Designing a minibinder against a KTSC domain-containing protein

The starting design is a helical minibinder of 93 residues, modelled with its first and fourth helices against a KTSC domain-containing protein from Alphaproteobacteria.

Target sequence: MPSSVVKTIAYEIEHSRLTVTFVSGRVYEYYLVPPSVAQAFSSSTSKGTYFNRHIRDHYTCREKITSAA

Starting design: SKKRMKIADSLGNAFVDITYDALTKKQRKRLKRTVRRAKRRGRRAGSAIVRLKGLRKQATNLMRENPSNPELRRYLRNTYDTVNETIEMLKAQ

Structure prediction before any mutation:
Amino acid sequence: MPSSVVKTIAYEIEHSRLTVTFVSGRVYEYYLVPPSVAQAFSSSTSKGTYFNRHIRDHYTCREKITSAA
Amino acid sequence: SKKRMKIADSLGNAFVDITYDALTKKQRKRLKRTVRRAKRRGRRAGSAIVRLKGLRKQATNLMRENPSNPELRRYLRNTYDTVNETIEMLKAQ
């Protein structure tokens, strides 16, 4: 489970893909996220609360793992 | 356009990838076949919107076929919503 403390949010409209970086350094990609949801997430006053309520366990995700440890 | 078709292809690929593990073996085969068929139809029509409408219909059909699988139904609803918003965005261009 990723930390709920969000550092950055990026959205690629051409892929409908949301990338969330947490303060832990872990990065997750969320797939098939509607543009309206991504906008609401980016505009939310508490990104951690929005993430836990509306993103976590709502969209399929994969952790981005760097190949060089 | 070429960019619009690329968006449709990306959504189709994501749809297959996201739903794959939640589907039976038979459903996986049918999904891949119908996504390829929808892609071909969109290319013949020269229309990303036609391609996306096909994808939206497939999400609807799978939801109908899987009334008791909440994880799969959530993925299918996400697909429907994303594809529907993309169609409306492209129409507004």

On binder helix 1, Ile7, Ser10, Ala14 and Ile18 meet a target surface that includes Glu14, His15 and Leu32. On helix 4, Arg74, Asn78, Thr82 and Glu85 hydrogen-bond to the target's backbone, mostly in loops. All structures and outcomes here are computed predictions, not measurements.

Each trial makes substitutions in the template, the best binder so far, and they are carried forward only if they improve on it.

Trial 1. Binder Asn78 hydrogen-bonds to the backbone of target His58 and rests against target Tyr59. Does Asn78Trp raise binding?

Prediction: It doesn't; it lowers it. The binder finds no reliable placement, perhaps because the bulky indole cannot stand in for a small hydrogen-bonding amide.

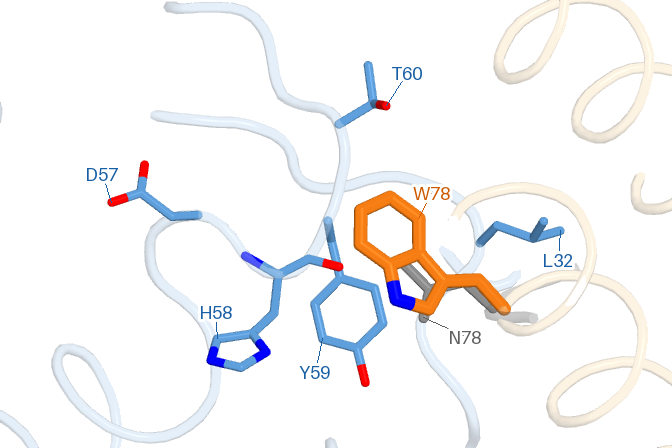
Asn78Trp near target His58 and Tyr59, with the old side chain gray, the new one orange and target residues blue. Each close-up shows one of several predicted models, with close polar atoms joined by dashes; the description keeps to bonds found in a majority of the models.

Trial 2. Binder Ala14 touches target Leu32, while Glu85 lies against target Pro34 and Pro35 and hydrogen-bonds to Ser36. Following Ala14Gly and Glu85Lys, how does the binder compare with the template?

Prediction: It binds worse, and its position is uncertain. Glycine may loosen the helix, and lysine cannot accept hydrogen bonds as glutamate does; either could be responsible.

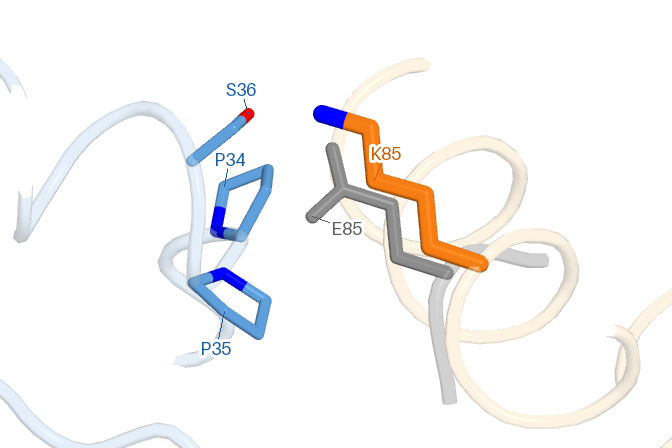
Glu85Lys, overlaid on the template's pose, beside target Pro34, Pro35 and Ser36.

Trial 3. Lys3 and Lys6, on binder helix 1, make no lasting target contact. Would a variant with Lys3Arg and Lys6Arg lose grip?

Prediction: No, its grip would tighten, and it becomes the template. Arg3 forms a salt bridge with target Glu14, and Ser10 gains a hydrogen bond to target His15. Arginine's broad charged head plausibly pairs better with the carboxylate, though neither substitution is tested alone.

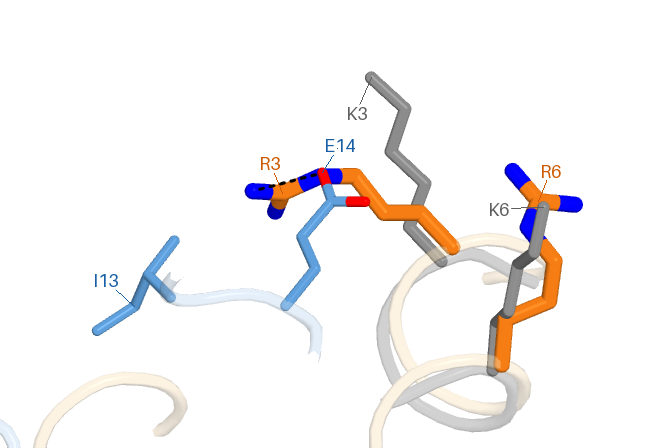
Lys3Arg and Lys6Arg near target Ile13 and Glu14.

Trial 4. Binder Ser10 hydrogen-bonds to target His15, and Thr82 touches target Leu32 and bonds to its backbone. Do Ser10Asn and Thr82Leu raise binding?

Prediction: They don't; they lower it. No dependable arrangement emerges. Leucine lacks threonine's hydroxyl, so losing the backbone bond is one possible cause.

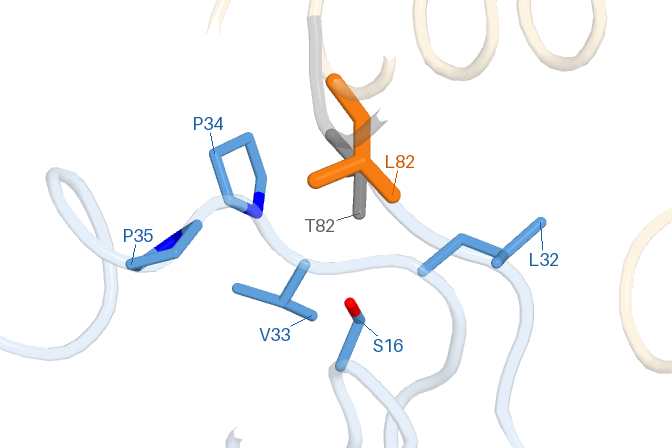
Thr82Leu near target Leu32, Val33 and Pro34.

Trial 5. Thr86, on binder helix 4, has no regular partner on the target. Following Thr86Gln, how does binding compare?

Prediction: It is weaker than the template's, with no settled docking. A long polar side chain may suit the nearby target Ile13 and Pro35 poorly.

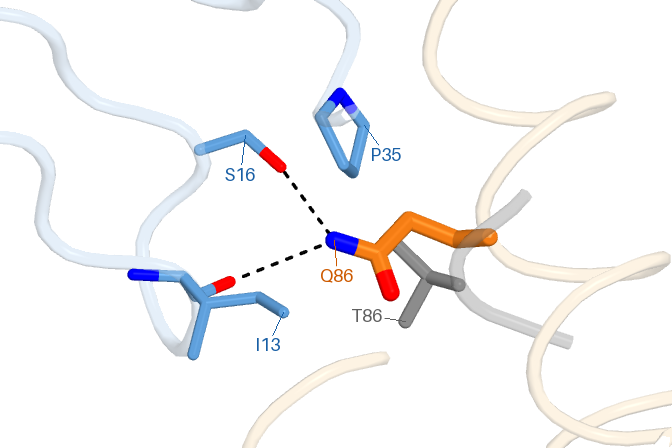
Thr86Gln near target Ile13, Ser16 and Pro35.

Trial 6. Neither Thr86 nor Asn69, in a binder loop, holds on to the target. Would Asn69Lys with Thr86Phe loosen the grip?

Prediction: No, it would tighten greatly, and both are kept. Phe86 packs against target Ile13, Ser16 and Pro35. Binder Leu11 also reaches target Leu32, and Tyr75 reaches target His58 and Tyr59. Lys69 stays clear, so the ring covering a largely nonpolar patch is the likelier explanation.

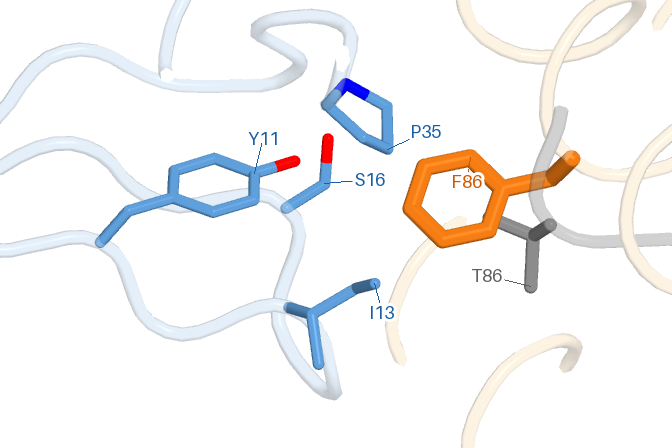
Thr86Phe near target Tyr11, Ile13, Ser16 and Pro35.

Trial 7. Binder Leu11 touches target Ser16 and Leu32, and Glu85 bonds to both the backbone and side chain of target Ser36. Do Leu11Pro and Glu85Asp raise binding?

Prediction: They don't; they lower it sharply. The binder cannot be placed with confidence. Proline probably disrupts helix 1, and aspartate may be too short to keep those bonds.

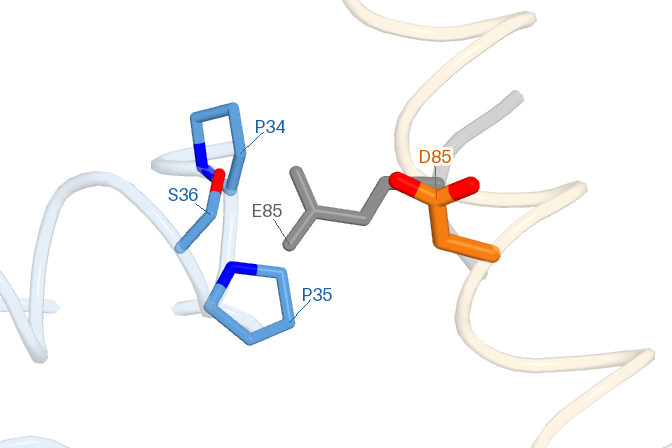
Glu85Asp beside target Pro34, Pro35 and Ser36.

Trial 8. Binder Ser10 hydrogen-bonds to target His15 and the backbone of Glu14. Following Ser10Asn alone, how does the binder compare?

Prediction: It binds better and becomes the template. Asn10 keeps the backbone bond and lies against target His15, where the larger amide may fit more snugly. This points to Thr82Leu as the problem in trial 4, although the template has since changed.

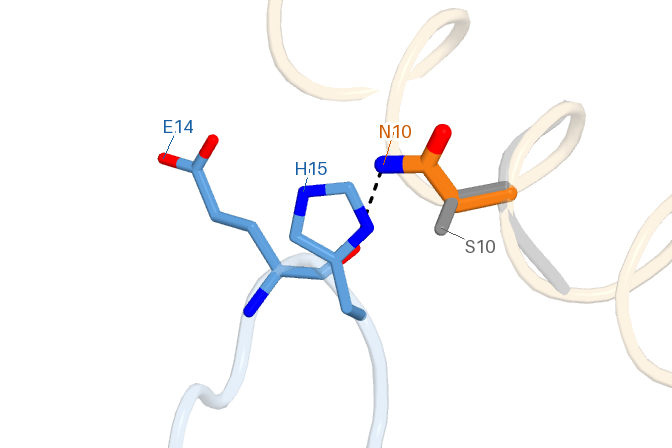
Ser10Asn beside target Glu14 and His15.

Trial 9. Met5 and Lys39, on binder helices 1 and 2, lack stable target contacts. Would Met5Gln with Lys39Arg loosen the grip?

Prediction: No, it stays about the same, and the template stands. Neither new residue engages the target, which probably explains the indifference.

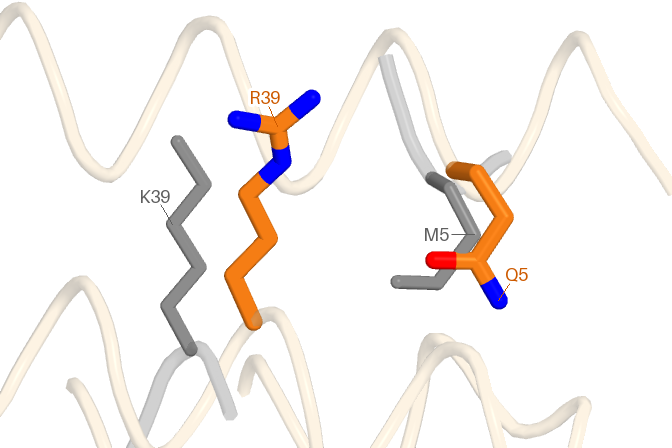
Met5Gln and Lys39Arg, with no target residue near enough to draw.

Trial 10. Binder Thr79 rests on target Leu32, while Gln58, on binder helix 3, is outside the interface. Do Gln58Glu and Thr79Val raise binding?

Prediction: They don't; they lower it greatly. Val79 only grazes target Leu32, binder Leu11 loses that same partner, and Tyr75 leaves target His58. Valine matches threonine in size, so the missing hydroxyl may matter, as may the added charge.

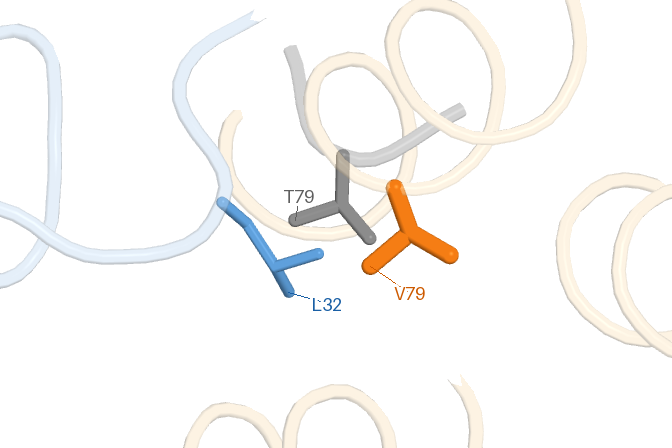
Thr79Val beside target Leu32.

Trial 11. Binder Met5 and Lys29, the latter on helix 2, have no consistent target partners. Following Met5Gln and Lys29Arg, how does the binder compare?

Prediction: It binds comparably, so neither is kept. Both side chains remain off the interface, where mild changes seem to matter little.

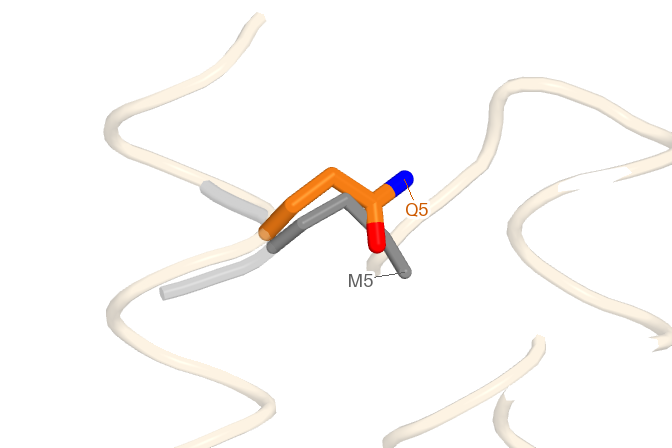
Met5Gln, with no target residue close enough to show.

Trial 12. Binder Asn10 contacts target Glu14 and His15, and Tyr75 leans on target His58 and Tyr59. Would a variant with Asn10Ser and Tyr75Lys lose grip?

Prediction: Yes, its grip would loosen. Ser10 retains only the bond to target Glu14, and Lys75 just brushes target Thr60. Undoing trial 8 could explain the loss by itself.

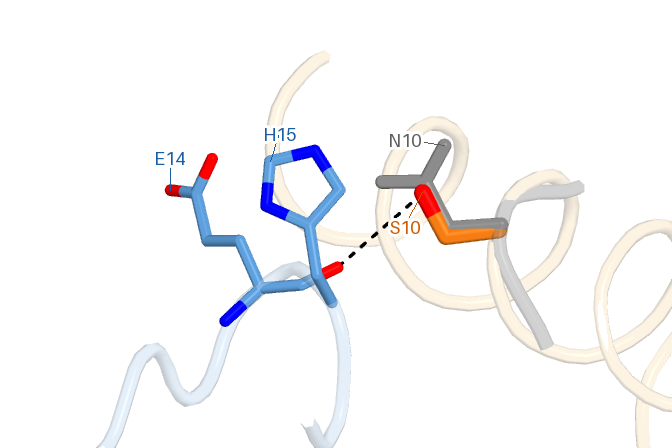
Asn10Ser beside target Glu14 and His15.

Trial 13. Binder Arg3 pairs with target Glu14, Glu85 bonds to target Ser36, and Phe86 covers target Ile13, Ser16 and Pro35. Do Arg3Thr, Glu85Tyr and Phe86Ile raise binding?

Prediction: They don't; it falls steeply. The salt bridge disappears, Tyr85 packs without hydrogen bonds, and Ile86 reaches only target Pro35. Any of these losses could contribute.

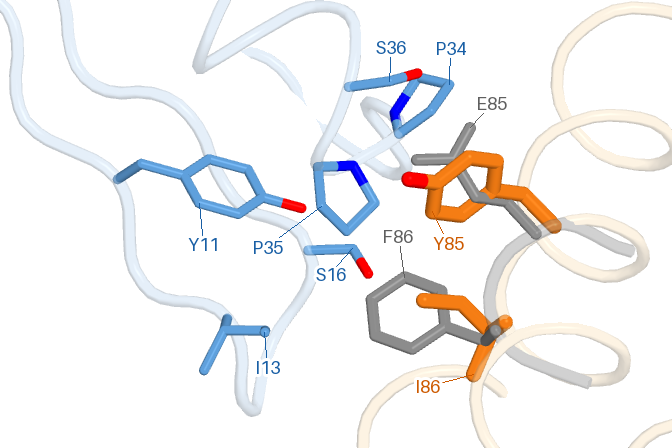
Glu85Tyr and Phe86Ile near target Ile13, Pro35 and Ser36.

Trial 14. Binder Asn10 bonds to the backbone of target Glu14, and Ala14 sits on target Leu32. Following Asn10Ser and Ala14Gly, how does the binder compare?

Prediction: It binds far worse. Ser10 bonds to the backbone of target His15 instead, and Gly14 scarcely meets target Leu32. The drop exceeds trial 8's gain, suggesting that alanine's methyl matters for packing or helix stability.

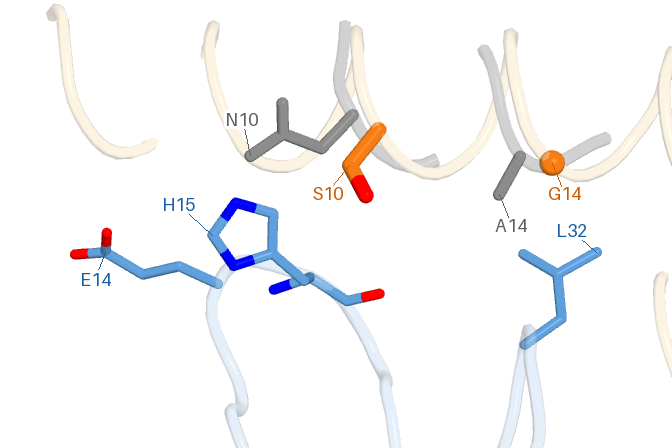
Asn10Ser and Ala14Gly near target Glu14, His15 and Leu32.

Trial 15. Binder Asn10 and Thr82 bond to the target backbone at Glu14 and Leu32, respectively. Would Asn10Tyr with Thr82Ile loosen the grip?

Prediction: Yes, severely, leaving no trustworthy pose. Isoleucine is branched like threonine but cannot make its hydrogen bond, and tyrosine may be too large for its site.

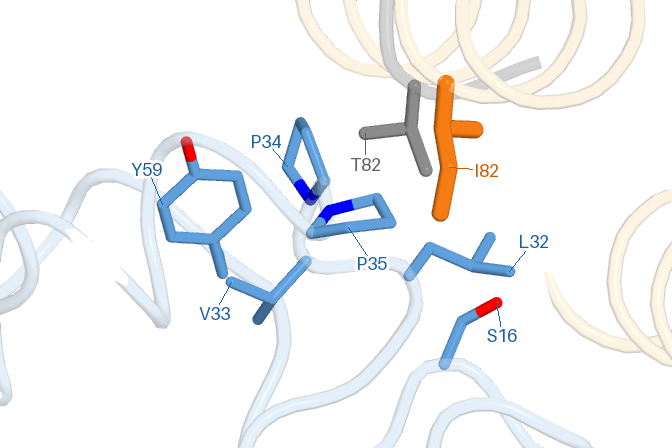
Thr82Ile near target Leu32, Pro34 and Tyr59.

Trial 16. Ala22 and Asn61, on binder helices 1 and 3, lack persistent target contacts, while Thr79 touches target Leu32. Do Ala22Glu, Asn61Arg and Thr79Val raise binding?

Prediction: They don't; they lower it. Val79 hardly reaches target Leu32, and binder Leu11 and Tyr75 again lose packing. The echo of trial 10 implicates valine without isolating it.

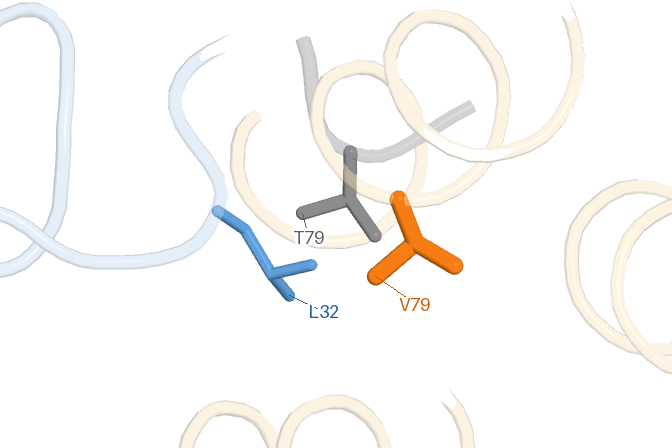
Thr79Val next to target Leu32.

Trial 17. On binder helix 4, Tyr75 lies against target His58 and Tyr59, while Asp81 and Leu90 have no firm target contact. Following Tyr75Lys, Asp81Glu and Leu90Phe, how does the binder compare?

Prediction: It binds better, and all three enter the template. Lys75 skims target Thr60, Glu81 skims target Pro34, and Phe90 finds no partner. Binder Arg74 gains packing on target His58, Met89 shifts from target Ile13 to Pro35, and binder Leu11 and Phe86 each lose a contact. These mixed changes do not explain the gain.

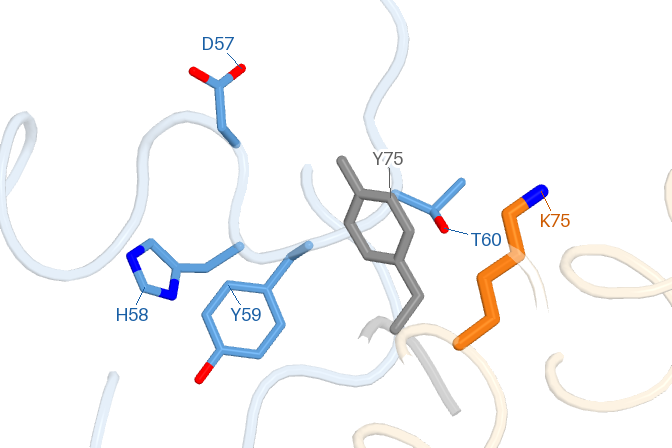
Tyr75Lys near target His58, Tyr59 and Thr60.

Trial 18. Binder Phe15 lightly touches target Leu32, and Glu85 lies along target Pro34 and Pro35 and bonds to Ser36. Would a variant with Phe15Tyr and Glu85Ser lose grip?

Prediction: Yes, its grip would loosen. Tyr15 remains marginal, and Ser85 touches only target Pro35, probably being too short to make glutamate's hydrogen bonds.

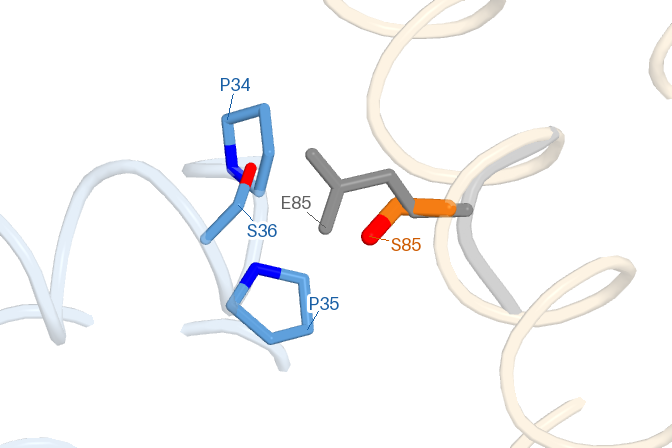
Glu85Ser beside target Pro34, Pro35 and Ser36.

Trial 19. Binder Asn78 bonds to the backbone of target His58, and Glu85 to target Ser36. Do Asn78Tyr and Glu85Phe raise binding?

Prediction: They don't; they lower it greatly. Tyr78 packs against target Leu32, His58 and Tyr59 and hydrogen-bonds to Thr60, while Phe85 meets only target Pro35. The added contacts apparently cannot repay the loss of the original hydrogen bonds.

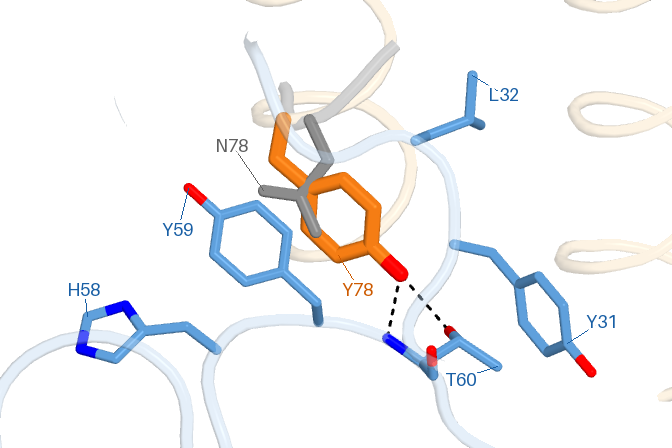
Asn78Tyr near target Leu32, His58, Tyr59 and Thr60.

The best design overall comes from trial 17. It carries Lys3Arg, Lys6Arg, Ser10Asn, Asn69Lys, Tyr75Lys, Asp81Glu, Thr86Phe and Leu90Phe, and is predicted to bind far better than the start, with a confidently modelled interface.

Final design: SKRRMRIADNLGNAFVDITYDALTKKQRKRLKRTVRRAKRRGRRAGSAIVRLKGLRKQATNLMRENPSKPELRRKLRNTYETVNEFIEMFKAQ

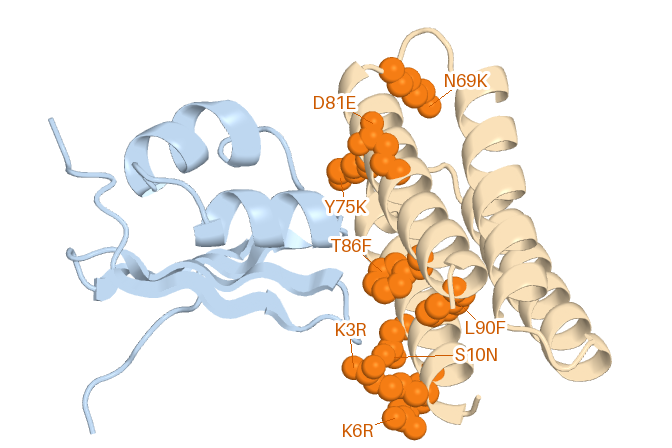
The final complex, with the target pale blue, the binder pale orange and side chains that differ from the start as orange spheres.

What does this target want from a binder? On helix 1, the predictions favor arginines at positions 3 and 6, both finally salt-bridged to target Glu14, along with asparagine at 10 against target His15 and alanine at 14 against target Leu32. On helix 4, they favor compact polar residues: Asn78 and Thr82 to bond to the target's backbone, and Thr79 beside target Leu32. Further along, they favor Glu85 to reach target Ser36 and an aromatic Phe86 over target Ile13 and Pro35.

Most of these preferences rest on grouped substitutions. With that caution, the predictions favor avoiding proline or glycine on the contact face of helix 1, large rings at 78, purely nonpolar side chains at 79 and 82, glutamine at 86, and any replacement at 85 that gives up glutamate's hydrogen bonds.